Mutations in a minibinder against a YbhB/YbcL family protein

The target is a YbhB/YbcL family Raf kinase inhibitor-like protein from Microbacteriaceae: MPGLSTRLGRALRNRRAGERRLAWFRPEFAGPETIVLTSPAFGHLEHMPESTAGRGVGGDVSPALAWTGVPAGAASLTLIVQDHDVPLPVAITHARVAEIAPETTAIAQGGIRGWHGPRPIPGHGPHHYVFQLFALDGSGRVVARGRLDGVYERD

The starting design is a minibinder of 85 residues: QNNDYDEYKRSFRKALKEIKKVLRERGKNPDRMSAKAFAKAIKPLLNFDPSDPTDKQLLKMLIAAMFSGPLFFFDDDGDKVVIYF

A model of the two together, with the target as the first chain:
């Protein structure tokens, strides 16, 4: 018999918040997709390393990020990291960093303030941890954005 | 949306059957536990971390489903989401 956590994950396997719950799909976060957001730790839709996984699962160390495509006129950047695959009617925020200087082009490993790493339920299937970077002008309007989807699954 | 919440209720009730079975095997009587005692008993069985944002919400959902309570969430845009078990 699989452990109780895995049985819970299997029982809830078809319940997911849904991608529409991401900040990305809110009208106030719409904007030109000119930002290219990357990580040296994983590629888009690739499995994130164990170092990033949450307390009791991995190292709970945020991945490094790098980006291009922030336009001149941006006043700040905001990073939001969300899991929309949780078996809950809302996405779960794993990090939210506001007021990043607009000339910034990278965050070092361990540099995402307030990081809670992936702890998806075993047996629930892959979870997507969506890194969303928004460039805001002085009035708070999104003038550019980019996203990077990391995957974490436990069995 | 209402159908979505019915599917959540059904799925969590099925999950609770498994949890109750394990509690009985360990000498507990889940039908006579308080919400506090239930939470204390299931956290280690599910390897929940009380500081983890997902585990916090899963625990609340399991408790609401177990004790027929309402559960409130606030989504990322501030809208209230309510499930009645």
């Amino acid at each position: 018999m699989p452990g109780l956590s895995t049985r819970l994950g299997r029982a809830l396997r078809n319940r997911r918040a849904g991608e529409r719950r991401l900040a990305w799909f809110r009208p106030e976060f719409a904007g030109p997709e000119t930002i290219v957001l990357t990580s040296p730790a994983f590629g888009h839709l690739e499995h994130m390393p164990e170092s990033t996984a949450g307390r009791g699962v991995g190292g709970d160390v945020s991945p490094a990020l790098a980006w291009t495509g922030v336009p001149a006129g941006a006043a700040s950047l905001t990073l939001i990291v969300q899991d929309h695959d949780v078996p809950l009617p809302v996405a779960i925020t794993h990090a939210r960093v506001a007021e990043i200087a607009p000339e910034t082009t990278a965050i070092a490993q361990g540099g995402i303030r307030g990081w809670h790493g992936p702890r998806p339920i075993p047996g629930h299937g892959p979870h997507h941890y969506v890194f969303q970077l928004f460039a805001l002008d002085g009035s708070g309007r999104v003038v550019a954005r980019g996203r990077l989807d990391g995957v974490y699954e436990r069995d | 949306q209402n159908n979505d919440y019915d599917e959540y209720k059904r799925s969590f009730r099925k999950a609770l059957k498994e949890i109750k079975k394990v509690l009985r095997e360990r000498g507990k009587n889940p039908d006579r536990m308080s919400a506090k005692a239930f939470a204390k008993a299931i956290k280690p069985l599910l390897n929940f971390d009380p500081s983890d944002p997902t585990d916090k919400q899963l625990l609340k959902m399991l408790i609401a489903a177990m004790f027929s309570g309402p559960l409130f969430f606030f989504d990322d845009d501030g809208d209230k989401v309510v499930i009645y078990f």

The target site combines hydrophobic patches with several arginines. The binder's first two helices lie against a target helix carrying Leu4, Leu8 and Leu12, while its first and third helices and first strand gather around a target loop containing Pro87, Leu88 and Pro89. Acidic binder residues pair with the target's Arg7, Arg20, Arg55 and Arg119.

All structures and binding effects described here are computed, not measured. Each round mutates the parent sequence, meaning the best binder design so far.

Which way does predicted binding move with phenylalanine 48 to leucine, aspartate 49 to histidine and proline 53 to isoleucine? Sharply downward, so the starting design is kept. In the parent, loop residue Phe48 only grazes the target, Asp49 forms a salt bridge with target Arg55, and Pro53 in the third helix rests against target Ile92 and His116. The variant cannot be placed reliably on the target. Losing the charge pair or the rigid proline could matter, but neither is tested alone.

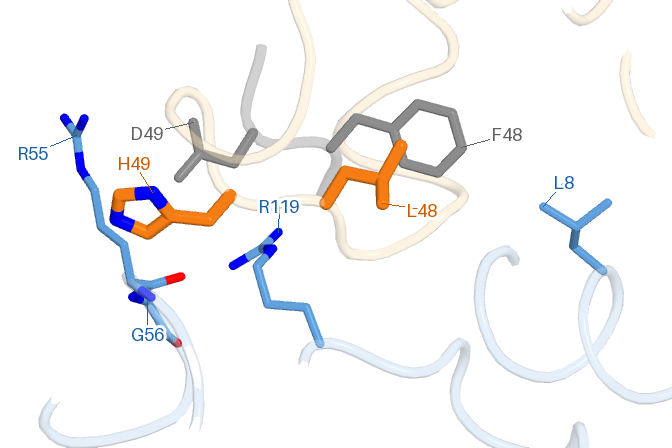
Phenylalanine 48 to leucine and aspartate 49 to histidine, overlaid on the parent's pose, with old side chains gray, new ones orange and target Leu8, Arg55, Gly56 and Arg119 blue. Throughout, dashed lines are the polar contacts of just the one model drawn; a bond that most other predictions lack is treated as absent in the text.

Does the variant with phenylalanine 48 to leucine, aspartate 52 to histidine and aspartate 77 to phenylalanine retain less affinity than the parent sequence? No, it is predicted to hold more, and all three loop mutations are carried forward. Asp77 scarcely reaches target Arg26, whereas Phe77 lies against Ala23, Arg26 and Phe29, a surface well suited to an aromatic ring. His52 keeps the contact with target Arg119 and adds a hydrogen bond to the backbone of Gly117. Leu48 stays peripheral, and binder Asp79 gains a salt bridge to target Arg26. The new contacts suggest that positions 52 and 77 contribute, though their shares are unknown.

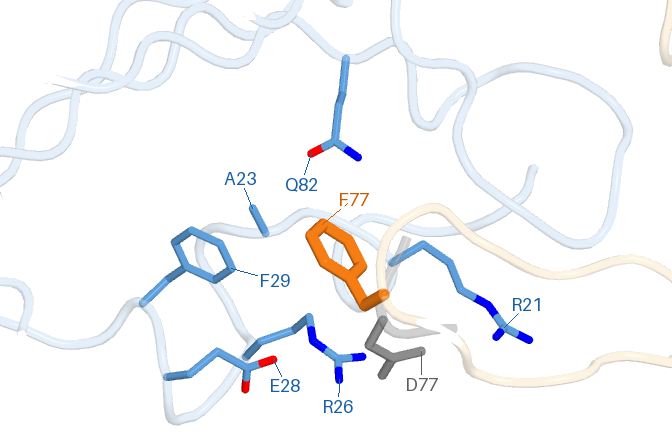
Aspartate 77 to phenylalanine, with target Ala23, Arg26 and Phe29.

Is the combination of tyrosine 8 to histidine, leucine 46 to histidine and aspartate 49 to serine deleterious to predicted binding? Yes, severely, and it is discarded. In the first helix, Tyr8 touches target Arg15, Pro87, Leu88 and Pro89 and hydrogen bonds to the Leu88 backbone; histidine keeps only Arg15 and Pro87. In the second helix, His46 preserves leucine's contacts but sets a polar ring against target Leu4 and Leu8. Ser49 gives up the salt bridge to target Arg55. Any of these could contribute.

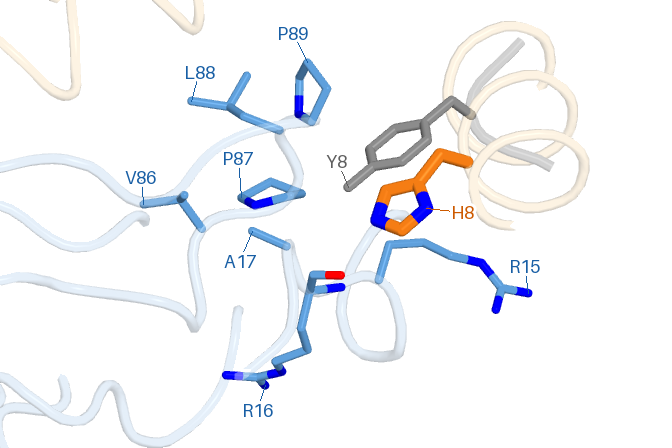
Tyrosine 8 to histidine, with target Arg15, Pro87, Leu88 and Pro89.

In which direction does methionine 61 to isoleucine shift modelled binding? Neither, so the parent stays. Both side chains reach from the third helix to target Leu88, and binder Gln57 also meets that leucine in the variant. One hydrophobic residue appears to stand in for the other.

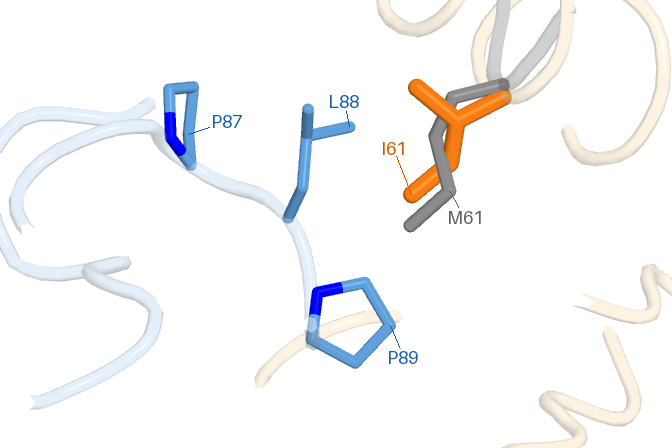
Methionine 61 to isoleucine, with target Pro87, Leu88 and Pro89.

Does the glutamine 57 to leucine variant retain less affinity than the parent sequence? No, its predicted affinity is higher, and Leu57 joins the parent. Glutamine at this third-helix position contacts target Ile92, while leucine spans both Ile92 and Leu88. Binder Leu58 also gains contact with Leu88, although Met61 loses it and Asp55 loses its packing against target Arg119. The mutation is isolated, so the gain belongs to it, probably because a nonpolar side chain fits between two aliphatic residues better than an amide does.

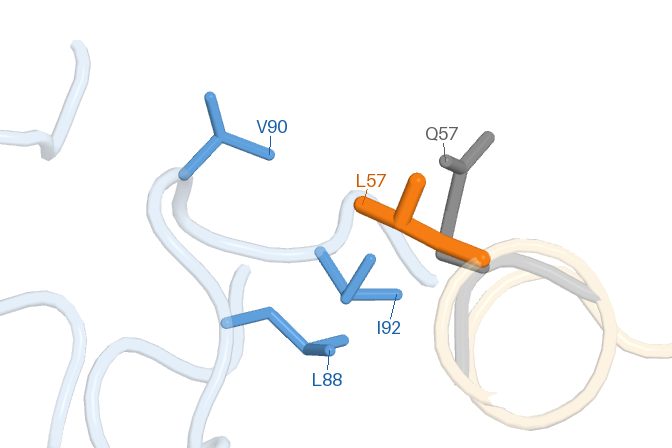
Glutamine 57 to leucine, with target Leu88, Val90 and Ile92.

Is tyrosine 8 to phenylalanine deleterious? No, it is neutral in the prediction, and Tyr8 is kept. Removing the hydroxyl eliminates the hydrogen bond to the backbone of target Leu88, but the ring still meets Arg15 and Pro87 through Pro89. That hydrogen bond seems dispensable.

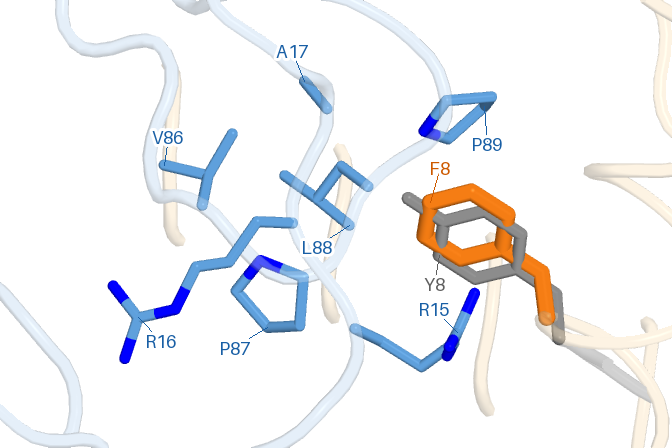
Tyrosine 8 to phenylalanine, with target Arg15 and Pro87 through Pro89.

How does computed binding respond to isoleucine 19 to valine, serine 51 to aspartate and aspartate 76 to serine? It holds about level, and the parent is unchanged. The shorter Val19 in the first helix still reaches target Leu4. In the loops, Asp51 turns a hydrogen bond with target Arg55 into a salt bridge, and Ser76 maintains the hydrogen bond to target Thr93. Each position keeps its partner, which may explain the result.

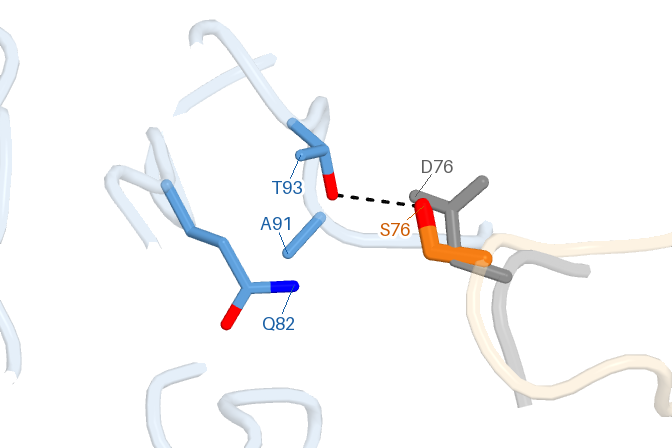
Aspartate 76 to serine, with target Gln82, Ala91 and Thr93.

Is affinity lower with phenylalanine 12 to tyrosine, asparagine 47 to aspartate and leucine 58 to threonine? No, it is predicted to be about the same, and none is adopted. Tyr12 in the first helix stays against target Leu12 and adds a hydrogen bond to the Pro87 backbone. Loop residue Asp47 adds salt bridges to target Arg119 and Arg154. The smaller Thr58, however, largely withdraws from target Leu88 and Ile121. Gains and losses may cancel, or each may be small.

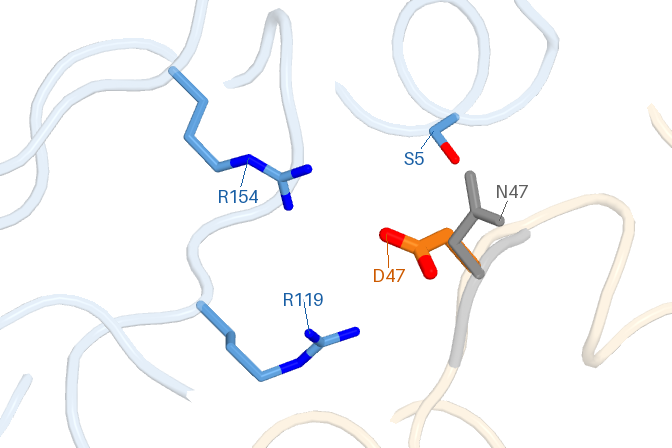
Asparagine 47 to aspartate, with target Ser5, Arg119 and Arg154.

Is asparagine 47 to aspartate harmful on its own? No, its computed effect is neutral, so Asn47 remains. The backbone hydrogen bond to target Arg119 persists, and a salt bridge to that arginine appears. The attraction may only repay the cost of drawing charged groups away from water.

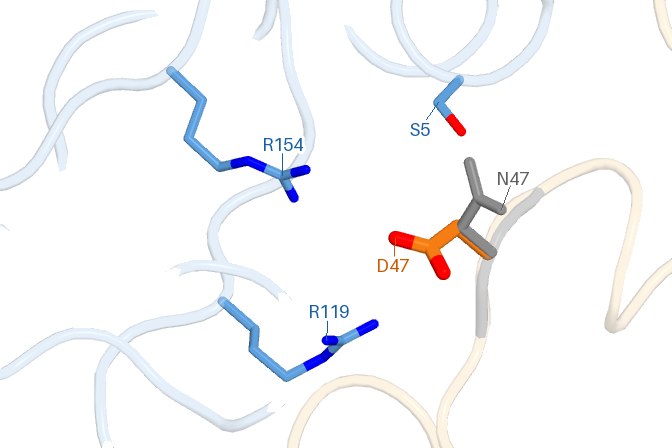
Asparagine 47 to aspartate, beside target Ser5, Arg119 and Arg154.

Does aspartate 76 to serine alone move binding up or down? The prediction shows no real shift, and the parent stands. Either loop residue hydrogen bonds to target Thr93, so a negative charge appears unnecessary here.

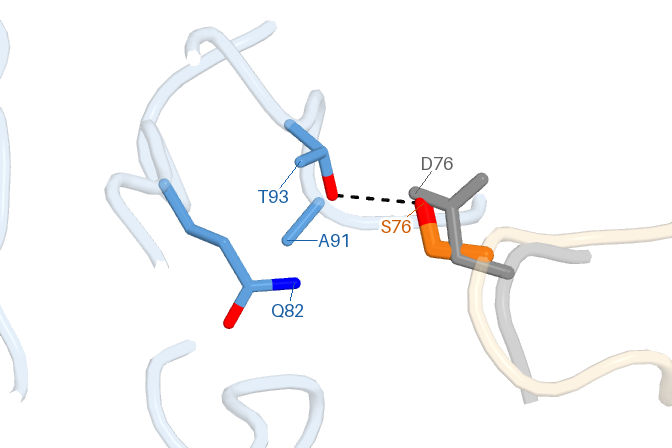
Aspartate 76 to serine, beside target Gln82, Ala91 and Thr93.

Does the variant with tyrosine 8 to phenylalanine, phenylalanine 12 to tyrosine and leucine 48 to threonine retain less affinity? No, its modelled affinity is similar, and the parent is kept. Both rings hold their packing, while a hydrogen bond to the target backbone is lost at Leu88 and gained at Pro87. Thr48, like leucine, only brushes target Arg119. The interface seems indifferent to which ring carries the hydroxyl.

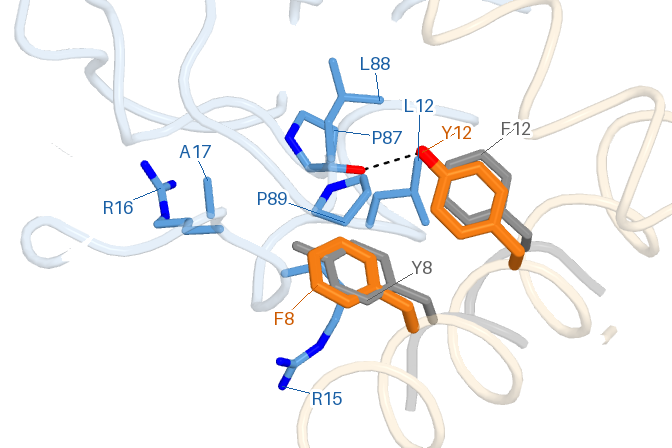
Tyrosine 8 to phenylalanine and phenylalanine 12 to tyrosine, with target Leu12, Arg15, Pro87 and Leu88.

Is lysine 14 to histidine deleterious to binding? No, it is predicted to be neutral and is not adopted. Both residues lean from the first helix onto target Ala11, whose methyl group offers little to distinguish them.

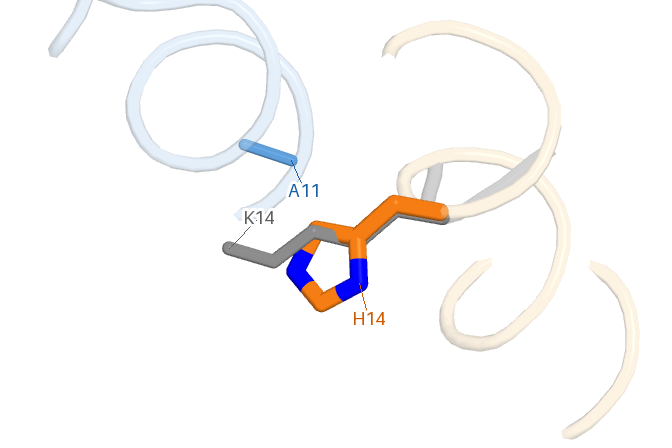
Lysine 14 to histidine, with target Ala11.

Which way does predicted binding go with phenylalanine 77 to leucine, aspartate 79 to leucine and isoleucine 83 to valine? Downward, so the parent is retained. Leu77 still touches target Ala23 and Arg26 but no longer Phe29. In the second strand, Leu79 replaces the salt bridge to target Arg26 with simple packing, and Val83 keeps the contact with target Pro89. Losing the aromatic contact, the charge pair or both plausibly outweighs some packing gained elsewhere.

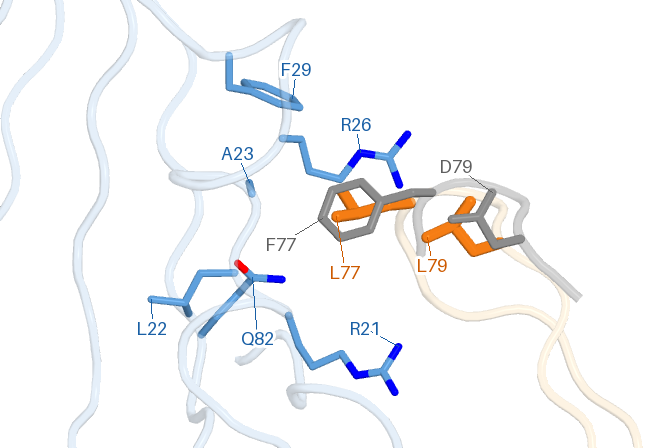
Phenylalanine 77 to leucine and aspartate 79 to leucine, with target Ala23, Arg26 and Phe29.

Do leucine 45 to glutamine, leucine 58 to isoleucine and aspartate 76 to proline leave less affinity than the parent sequence has? No, computed affinity is about equal, and the parent stays. Gln45 in the second helix loosens the contact with target Leu4, and Pro76 cannot keep the hydrogen bond to target Thr93. Ile58 retains target Leu88 and Ile121 and adds Pro87. Either the lost contacts are minor or new packing compensates.

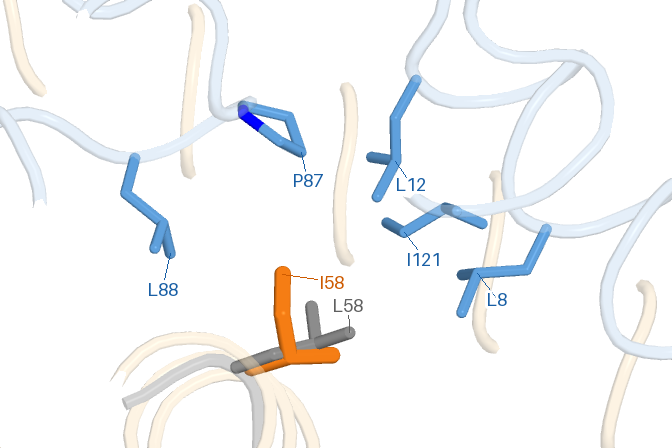
Leucine 58 to isoleucine, with target Pro87, Leu88 and Ile121.

Does arginine 32 to lysine harm binding? No, the predicted effect is neutral, and Arg32 stays. Neither residue makes lasting contact with the target from this loop, and the positive charge is conserved.

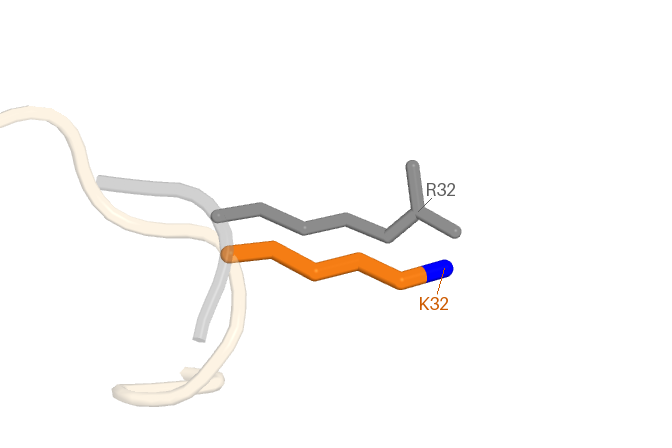
Arginine 32 to lysine, with no target residue near enough to show.

What direction does modelled binding take with tyrosine 8 to isoleucine? It stays roughly level, and tyrosine is kept. Isoleucine touches only target Leu88, giving up Arg15, Pro87, Pro89 and the backbone hydrogen bond. The contacts do not explain this tolerance, which cautions against blaming position 8 alone for the drop in the variant containing His8.

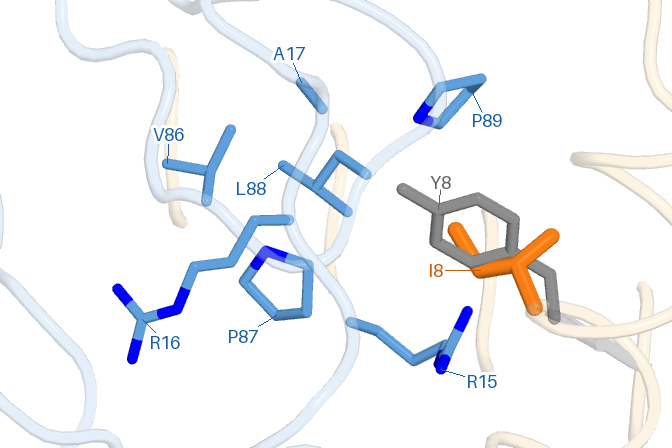
Tyrosine 8 to isoleucine, with target Arg15, Pro87, Leu88 and Pro89.

Does the isoleucine 83 to valine variant retain less affinity? No, it is expected to retain about the same, and Ile83 remains. Valine still reaches target Pro89 despite being a carbon smaller. This points to positions 77 and 79 as the likelier source of the loss when all three change together.

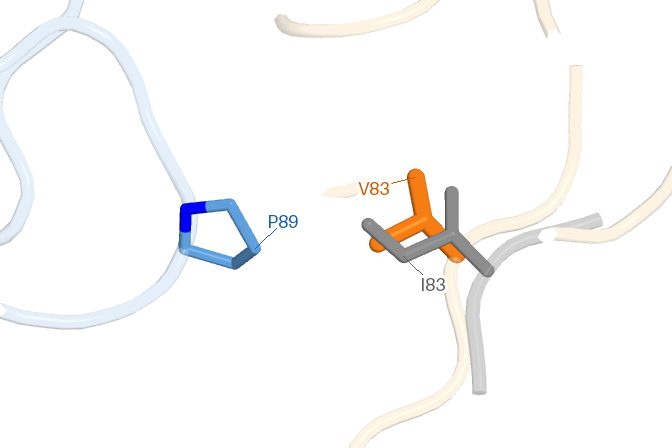
Isoleucine 83 to valine, with target Pro89.

Is leucine 48 to isoleucine deleterious? No, it is computed to be neutral and is not carried forward. Both isomers merely skim target Arg119, so their different branching probably has little to act on.

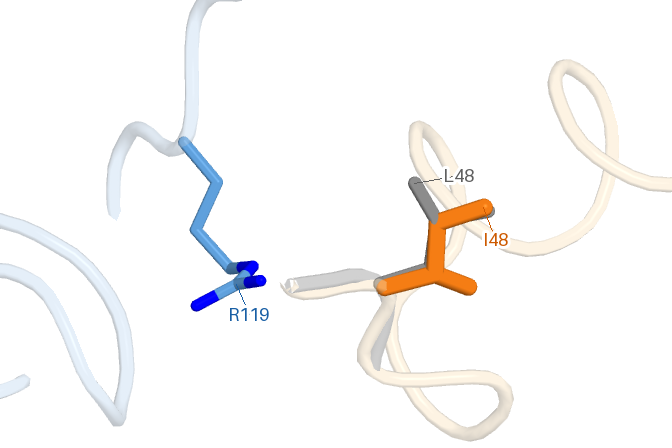
Leucine 48 to isoleucine, with target Arg119.

The best design overall carries phenylalanine 48 to leucine, aspartate 52 to histidine, glutamine 57 to leucine and aspartate 77 to phenylalanine. Its interface is modelled with confidence, and it is predicted to bind better than the starting design.

Its sequence is: QNNDYDEYKRSFRKALKEIKKVLRERGKNPDRMSAKAFAKAIKPLLNLDPSHPTDKLLLKMLIAAMFSGPLFFFDDFGDKVVIYF

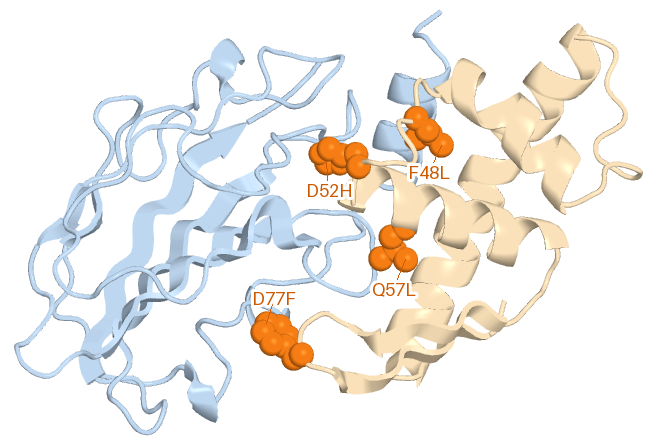
The final complex, with the target pale blue, the binder pale orange and side chains that differ from the start as orange spheres.

The predictions favor a binder that covers this target's hydrophobic patches and keeps acidic partners for its arginines. The clearest preference is for leucine over glutamine at binder position 57, between target Leu88 and Ile92. They also favor an aromatic ring at 77 against target Phe29, an acid at 79 for target Arg26 and histidine at 52 beside target Gly117, although that evidence comes from combined mutations. Nonpolar packing from binder positions 8, 12, 19, 58, 61 and 83 fills out the interface, with some freedom in size and shape.

Extra salt bridges from binder positions 47 and 51 bring no evident predicted gain, and the hydrogen bonds from positions 8 and 76 appear optional. The changes to avoid are those found in the weakest variants: replacing binder Asp49, which both large predicted losses share, and, less certainly, replacing Pro53 or putting histidine at 8 or 46. None is tested alone, so the cautious choice is to preserve the acid facing target Arg55, the proline beside target Ile92 and the hydrophobic cover over target Leu4, Leu8 and Leu88.